# Fitting a minibinder to a charged helix and its neighboring loops on lumazine synthase

A surface that mixes acids, bases and small nonpolar patches poses an awkward problem: a binder must cover the greasy parts while compensating any polar group it takes away from water. The site here was such a surface, on 6,7-dimethyl-8-ribityllumazine synthase from the PVC group of bacteria. All structures and binding effects below were computed, not measured, and may be mistaken.

Target sequence: MMKGFEDRFQPVEGLGRIRQIGGSVDGSDLKIGICTSRYNRPLTEGLVRSTVEALLERAVPMNCITVVWVPGAYEIPSAIEVMAESGDYDAFIALAAIIWGETAHAELIAGEVTRGLGEISRRHRVPVIDGVVTAYTEGQARARCLSGRSSRGWYAAAAAVEMGTLVRKITAMQPG

Starting 80-residue minibinder: SLYEIIRRMALELAKSRGYEEGDLLIRVVFSKVSNVIRVYVYDTKIDKAFQRIVGRLEDGKLKVSKEEIEKIVEKVEKAQ

Computed backbone of the complex, before any changes:
């Protein structure tokens, strides 16, 4: 279950002339790539629906959203790496549902996916939002994937727009 | 440098469209990973940033598109 979303960035008052820079909720000029696992598909379909709805609410154009489906969470970093090579995307969102039942394999996959997403993000200088749900039970997974505006997908979309716009601002502000 | 030439082209175009010095912060960046040249523009009056690929490294040569430089200035202007 996702807690409520944070308010949009507001500067801390009382810090004088210290520069405080944040991203925005205006995704109208962003191109977003989503890579989602089809393993546990009813859950990941819910994640995709919530993610796309949140992006559209933030004015990301439909023709600027691409959803790539992969067999499982382990394949997500490979697909995002290829998508990132074009340089065309402002942010990526990884979506999967991993239920850690009685197998240590699920934990190893989740750890490797998280690490790989971070590497891609730093190497390409592009936000890669971790929307991978890990849960101990199917009930927990359903609560995090199928809860609409409270879902991990909704939060991931909000973060993608905020980070995509933020990276543009801080890049443009660099000297030279 | 090529990047400073691109930056000045974008700046001069923006000035011809009515922007003043300090209205826009313009930076040109080459990405070694994707082999593209991007122009980033931050519009200080509306607190909004834009980006566009304006060139690519193809077959060892940097190919820059004047039309793409024009398009980012148009995009900035249309956001007013």
């Amino acid at each position: 279950m996702m807690k409520g979303f944070e308010d949009r960035f507001q500067p801390v008052e009382g810090l004088g002339r210290i520069r405080q820079i944040g991203g925005s909720v205006d995704g109208s000029d962003l191109k977003i790539g989503i890579c989602t696992s089809r393993y546990n598909r009813p859950l990941t379909e819910g994640l995709v629906r919530s993610t796309v709805e949140a992006l559209l609410e933030r004015a990301v154009p439909m023709n600027c959203i691409t959803v790539v489906w992969v067999p499982g969470a382990y394949e997500i970093p490979s697909a995002i790496e290829v998508m990132a090579e074009s340089g065309d995307y402002d942010a990526f969102i990884a979506l999967a549902a991993i239920i850690w039942g009685e197998t240590a394999h699920a934990e190893l996959i989740a750890g490797e996916v998280t690490r790989g997403l971070g590497e891609i993000s730093r190497r390409h200088r592009v936000p890669v939002i971790d929307g991978v749900v890990t849960a101990y039970t199917e009930g927990q997974a359903r609560a995090r994937c199928l809860s609409g505006r409270s879902s991990r997908g909704w939060y991931a979309a909000a973060a993608a727009v905020e980070m995509g716009t933020l990276v543009r601002k801080i890049t443009a502000m660099q000297p030279g | 440098s090529l990047y400073e030439i691109i930056r000045r082209m974008a700046l001069e175009l923006a000035k011809s469209r009515g922007y003043e010095e300090g209205d826009l912060l313009i930076r040109v960046v080459f990405s070694k990973v994707s082999n593209v040249i991007r122009v980033y523009v931050y519009d200080t009056k509306i607190d909004k940033a834009f980006q566009r690929i304006v060139g690519r490294l193809e077959d060892g040569k940097l190919k820059v598109s004047k039309e793409e430089i024009e398009k980012i200035v148009e995009k900035v202007e249309k956001a007013q």

The binder laid three strands against the target's C-terminal helix, which carried Arg168, Lys169, Thr171, Ala172 and Met173. Nearby target loops supplied the acids Asp26, Asp29, Asp88 and Asp90. Each mutant was made from the current lead, initially the starting design, and compared with it. Every swap refers to a binder residue.

## The strands facing the C-terminal helix

With A49D, computed binding went down sharply. Ala49, on the third strand, had nestled against the target's Arg168 and Lys169, its backbone hydrogen-bonded to Arg168. The mutant gave no reliable pose. An acid might seem to suit those bases, but the space was probably too tight for a larger, charged group.

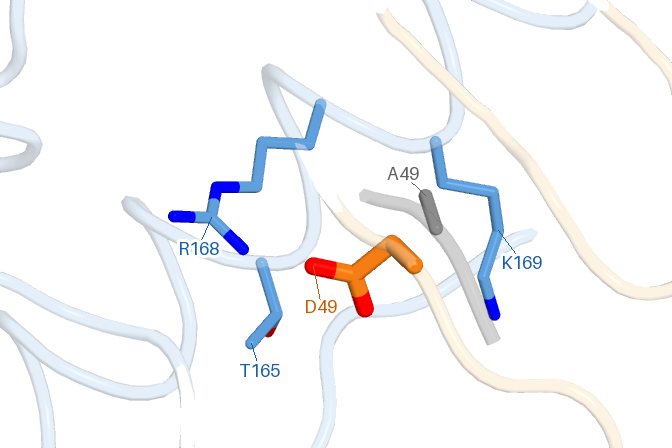
A49D beside target Thr165, Arg168 and Lys169, with the old side chain gray, the new one orange and target residues blue. Each close-up shows one of several predicted models, with close polar atoms joined by dashes; some don't hold up in repeat predictions, and the text doesn't count them.

R27V also brought a large predicted loss. Arg27, on the first strand, had rested against the target's Gln174, just past the helix, and with valine the complex could not be modelled confidently. Valine's side chain cannot hydrogen-bond, which may matter beside this polar stretch.

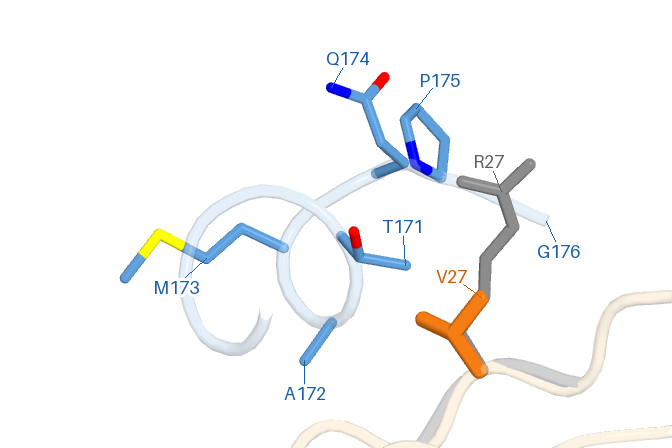
R27V laid onto the earlier design's pose, near target residues Thr171 through Gly176.

## The binder's loop and the face of its sheet

The mutant combining S34R, V41L and Q51F ranked far worse. In the binder's loop, Arg34 reached the target's Glu85, Gly87 and His124, hydrogen-bonding to the histidine, where serine had made only glancing contact. Leu41, like valine, hardly met target Ala172. Phe51 lay against target Asp88 and Arg168 but gave up glutamine's hydrogen bond to Asp90. Binder Val33 also lost target Arg123, and binder Arg56 its salt bridge to Asp88. The cost could not be assigned to one swap.

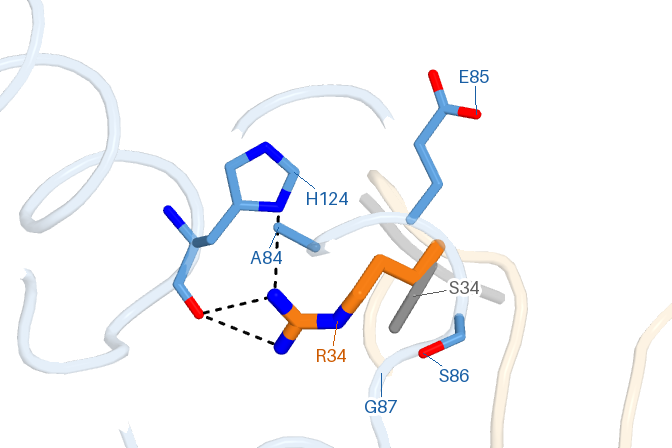
S34R with target Ala84, Glu85, Ser86, Gly87 and His124.

Together, R38E, Y40F and K75F were predicted to destabilize the complex greatly. On the second strand, Glu38 lost arginine's hydrogen bond to the backbone of target Gly87, while Phe40 kept tyrosine's packing on Arg168, Thr171 and Ala172. Phe75, on the binder's second helix, still touched target Asp29 but lacked lysine's salt bridge. Binder Gln51 also let go of Asp90, and new contacts from binder Arg27 and Ser34 did not compensate. Removing positive charge near target acids was a plausible cause.

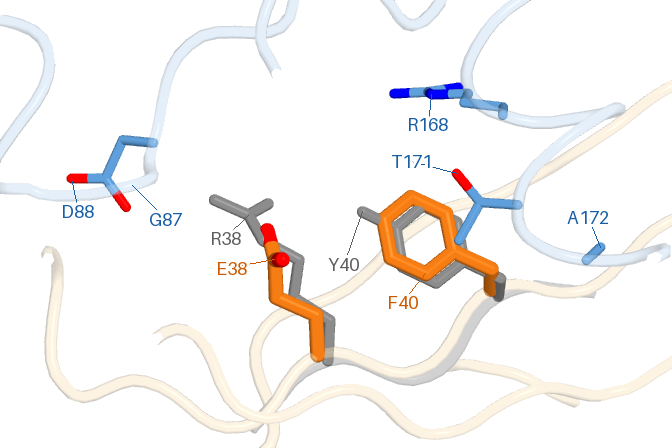
Y40F and R38E with target Gly87, Asp88, Arg168, Thr171 and Ala172.

Predicted binding was greatly reduced by R17K, S34D and R56E, which left no trustworthy pose. Arg17, on the first helix, had had no stable target contact. Ser34, however, had sat near target Glu85, and Arg56 had paired with target Asp88, so the new acids may have been repelled.

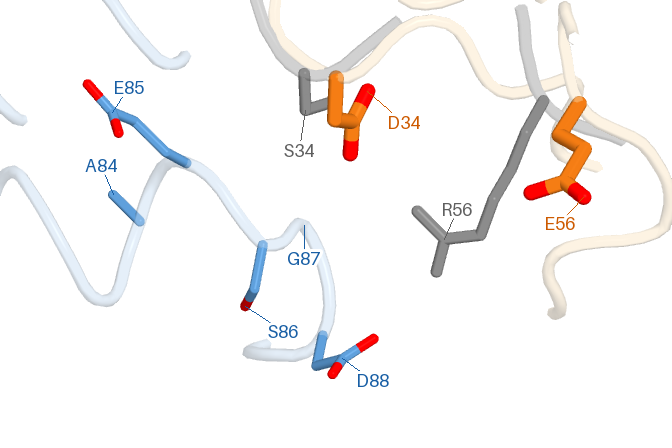
S34D and R56E beside the target stretch from Ala84 to Asp88.

V41Y alone ranked far worse. Both side chains at this second-strand position only grazed target Ala172, so the contacts did not explain the result. The bulky ring may have strained the binder's own fold.

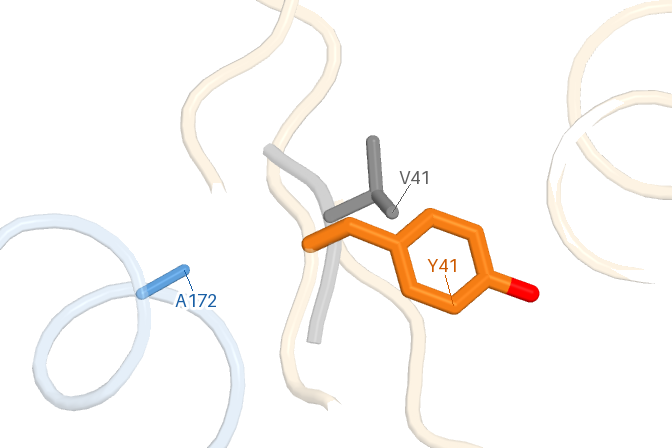
V41Y near target Ala172.

For L25K, Y40D and K75Y, the predicted loss was again large. Lys25, on the first strand, gave up leucine's packing on target Met173. Asp40 kept only Ala172 of the target patch that tyrosine had covered, and Tyr75 lost Asp29. Binder Arg38 and Val33 shed contacts too, although Arg27, Ser34 and Arg56 found hydrogen bonds to target backbone. Putting charges where leucine and a ring had packed probably contributed.

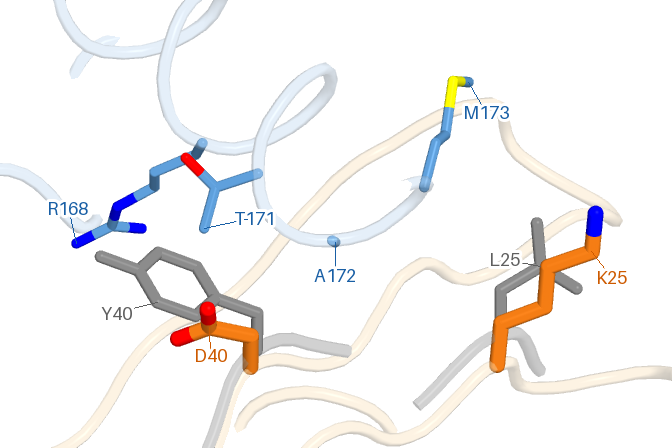
Y40D and L25K with target Arg168, Thr171, Ala172 and Met173.

## The third strand, the loop and the acidic rim

Computed binding went down with F50L. Phe50, on the third strand, had only brushed the target's Asp29 and Arg168, whereas leucine pressed against Asp29. Nonpolar contact with a carboxylate offers little, and the ring may have been supporting the binder itself.

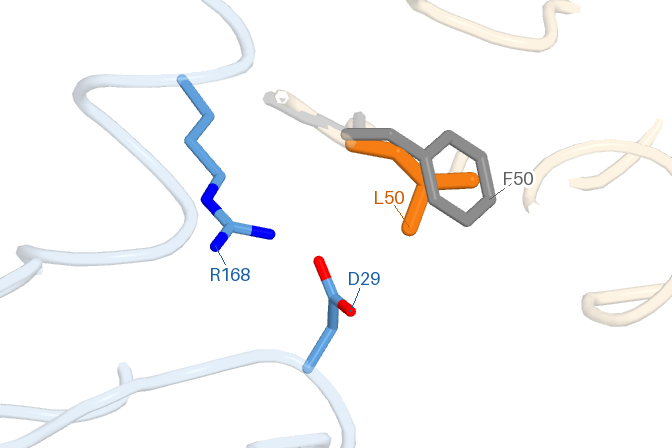
F50L near target Asp29 and Arg168.

Q51Y was predicted to destabilize the complex. Tyrosine still leaned on target Arg168 but lost glutamine's hydrogen bond to Asp90, and binder Tyr42 slipped off Lys169. Like phenylalanine earlier, this ring left Asp90 without its partner, a likely cost.

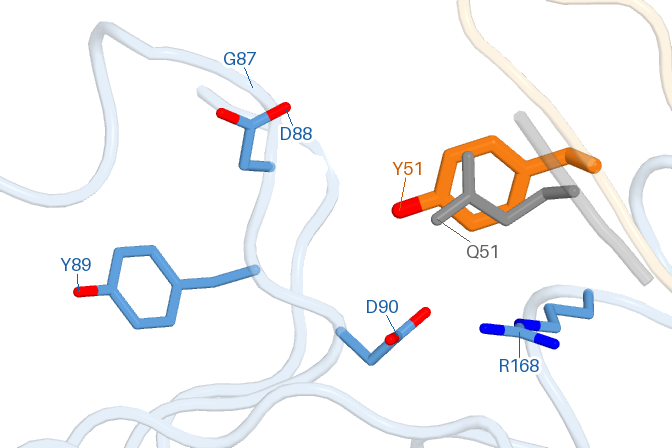
Q51Y with target Gly87, Asp88, Tyr89, Asp90 and Arg168.

S34A, on its own, ranked worse. Both residues touched the target only lightly around Glu85, Ser86 and Gly87, so the contacts revealed little. Serine's hydroxyl had bonded to the backbone of Glu85 in some other mutants, and alanine may have suffered from lacking that option.

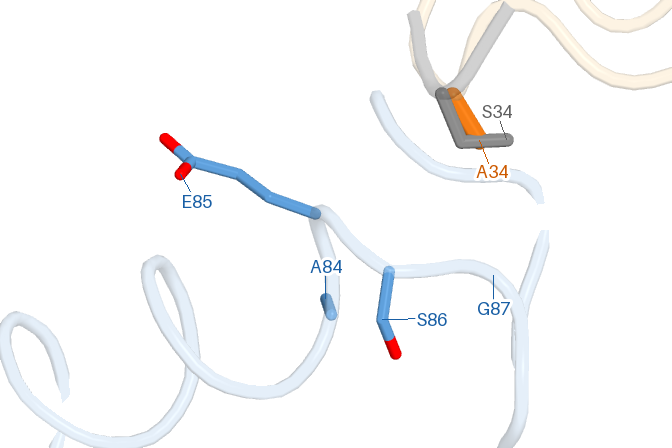
S34A beside target Ala84, Glu85, Ser86 and Gly87.

Combining S16D, L25A and S34A reduced predicted binding as well. Position 16, on the first helix, had no lasting target contact before or after. Ala25 no longer reached target Met173, and Ala34 again only skimmed the target. Since S34A alone had been unfavorable, the other swaps could not be judged separately.

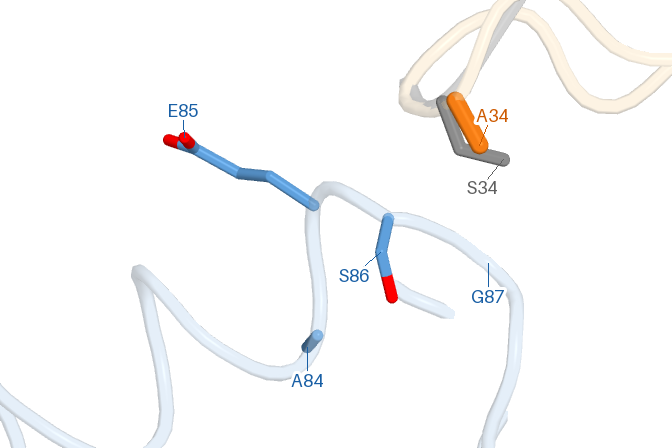
S34A in the combined mutant, with target residues Ala84 through Gly87.

With Q51R, computed binding went up, and this mutant became the current lead. Where glutamine had hydrogen-bonded to target Asp90, arginine formed salt bridges with Asp88 and Asp90 and a hydrogen bond to the Asp88 backbone. It still packed against target Arg168, despite their like charges. Binder Arg27 gained packing on Ala172 and Ser34 bonded to the Glu85 backbone, while Arg56 lost its bridge to Asp88 and Arg38 its packing on Gly87. A long, positive hydrogen-bond donor apparently suited these acids better than an amide or a ring.

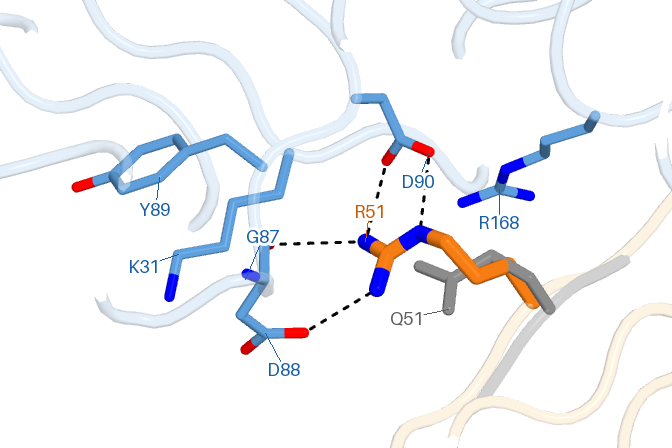
Q51R with target Lys31, Gly87, Asp88, Tyr89, Asp90 and Arg168.

## The helix tip and the flanking loops

Adding R27S, Y42L and K75N to the Q51R lead gave a predicted gain, and all three were carried forward. Ser27 kept contact with target Ala172 and hydrogen-bonded to the backbone of Thr171 and Gln174. Leu42, on the second strand, retained tyrosine's packing on target Met173 but not on Lys169. Asn75 gave up the salt bridge to target Asp29, so that pairing was dispensable in this combination. Serine can satisfy exposed backbone as valine cannot, but no mutant isolated its contribution.

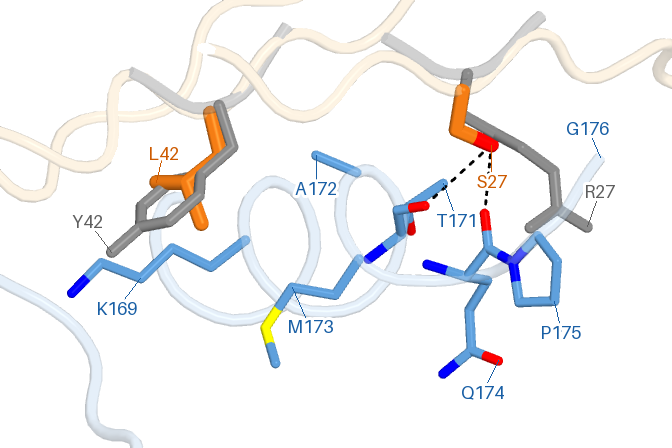
R27S and Y42L with target Lys169 and residues Thr171 through Gly176.

Against this new lead, I53W ranked far worse. Ile53, on the third strand, had packed against target Asp88, while tryptophan found no consistent contact. Binder Ser34 lost its hydrogen bonds to the backbone of Glu85 and Gly87, although Arg38 regained packing on Gly87. The large ring may have shifted how the binder sat against this loop.

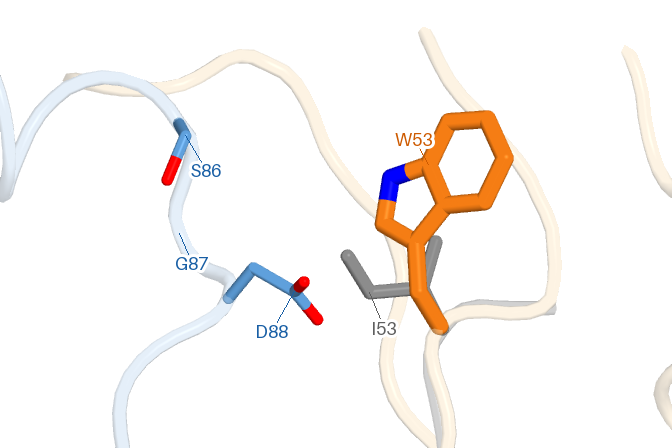
I53W beside target Ser86, Gly87 and Asp88.

F50N greatly reduced predicted binding. Asparagine hydrogen-bonded to target Arg168, which phenylalanine had scarcely touched, and binder Lys48 and Arg56 gained salt bridges to Asp29 and Asp88. Yet binder Ser27 lost its bond to Gln174, Ser34 its bond to Gly87, and Arg51 its packing on Asp88. With leucine also unfavorable here, Phe50 may have held the sheet in shape.

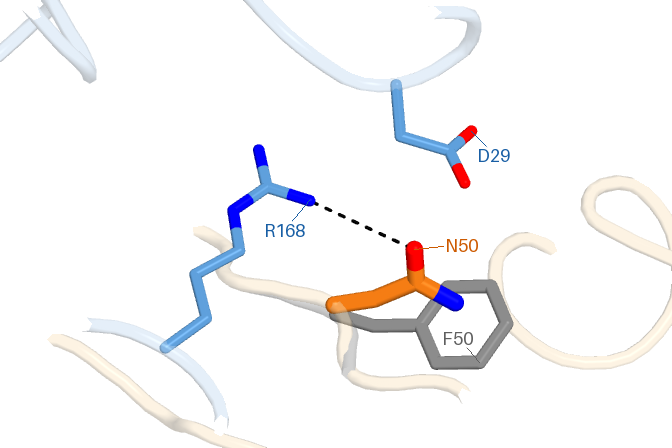
F50N near target Asp29 and Arg168.

## What the site asked of a binder

The best design carried R27S, Y42L, Q51R and K75N. It ranked far better than the start in predicted binding, and its interface was modelled with confidence.

Final sequence: SLYEIIRRMALELAKSRGYEEGDLLISVVFSKVSNVIRVYVLDTKIDKAFRRIVGRLEDGKLKVSKEEIEKIVENVEKAQ

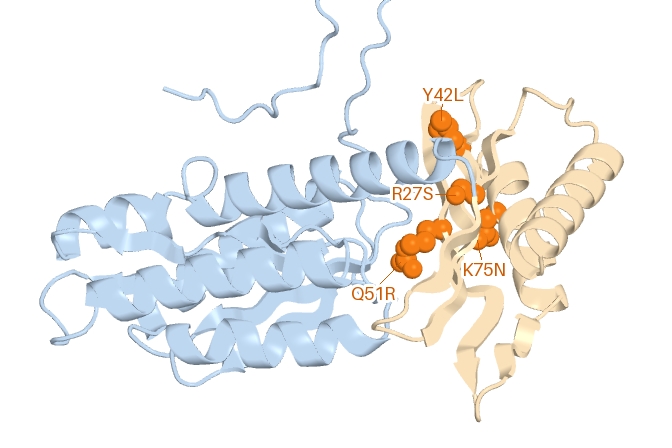
The whole final complex, with the target pale blue, the binder pale orange and side chains that differ from the start as orange spheres.

Against the target's helix, the predictions favored uncharged packing: a small Ala49 beside Arg168 and Lys169, a ring at position 40 over Arg168, Thr171 and Ala172, and leucines at 25 and 42 on Met173.

Toward the loops, they favored hydrogen-bond donors. Arg51, pairing with target Asp88 and Asp90, was the only single swap to give a predicted gain. Ser27, Ser34 and Arg38 bonded to target backbone, and Ile53 rested on Asp88. Other binder contacts persisted but were never varied: Asp47 with Lys169, Lys48 with Asp26 and Ser28, and Val33 with Arg123 and His124.

The predictions disfavored an acid at 49, valine at 27, alanine at 34, large rings at 41, 51 or 53, and replacing Phe50, even though it hardly touched the target. Acids at 34, 38, 40 and 56 also looked unpromising, although they were tried only alongside other swaps.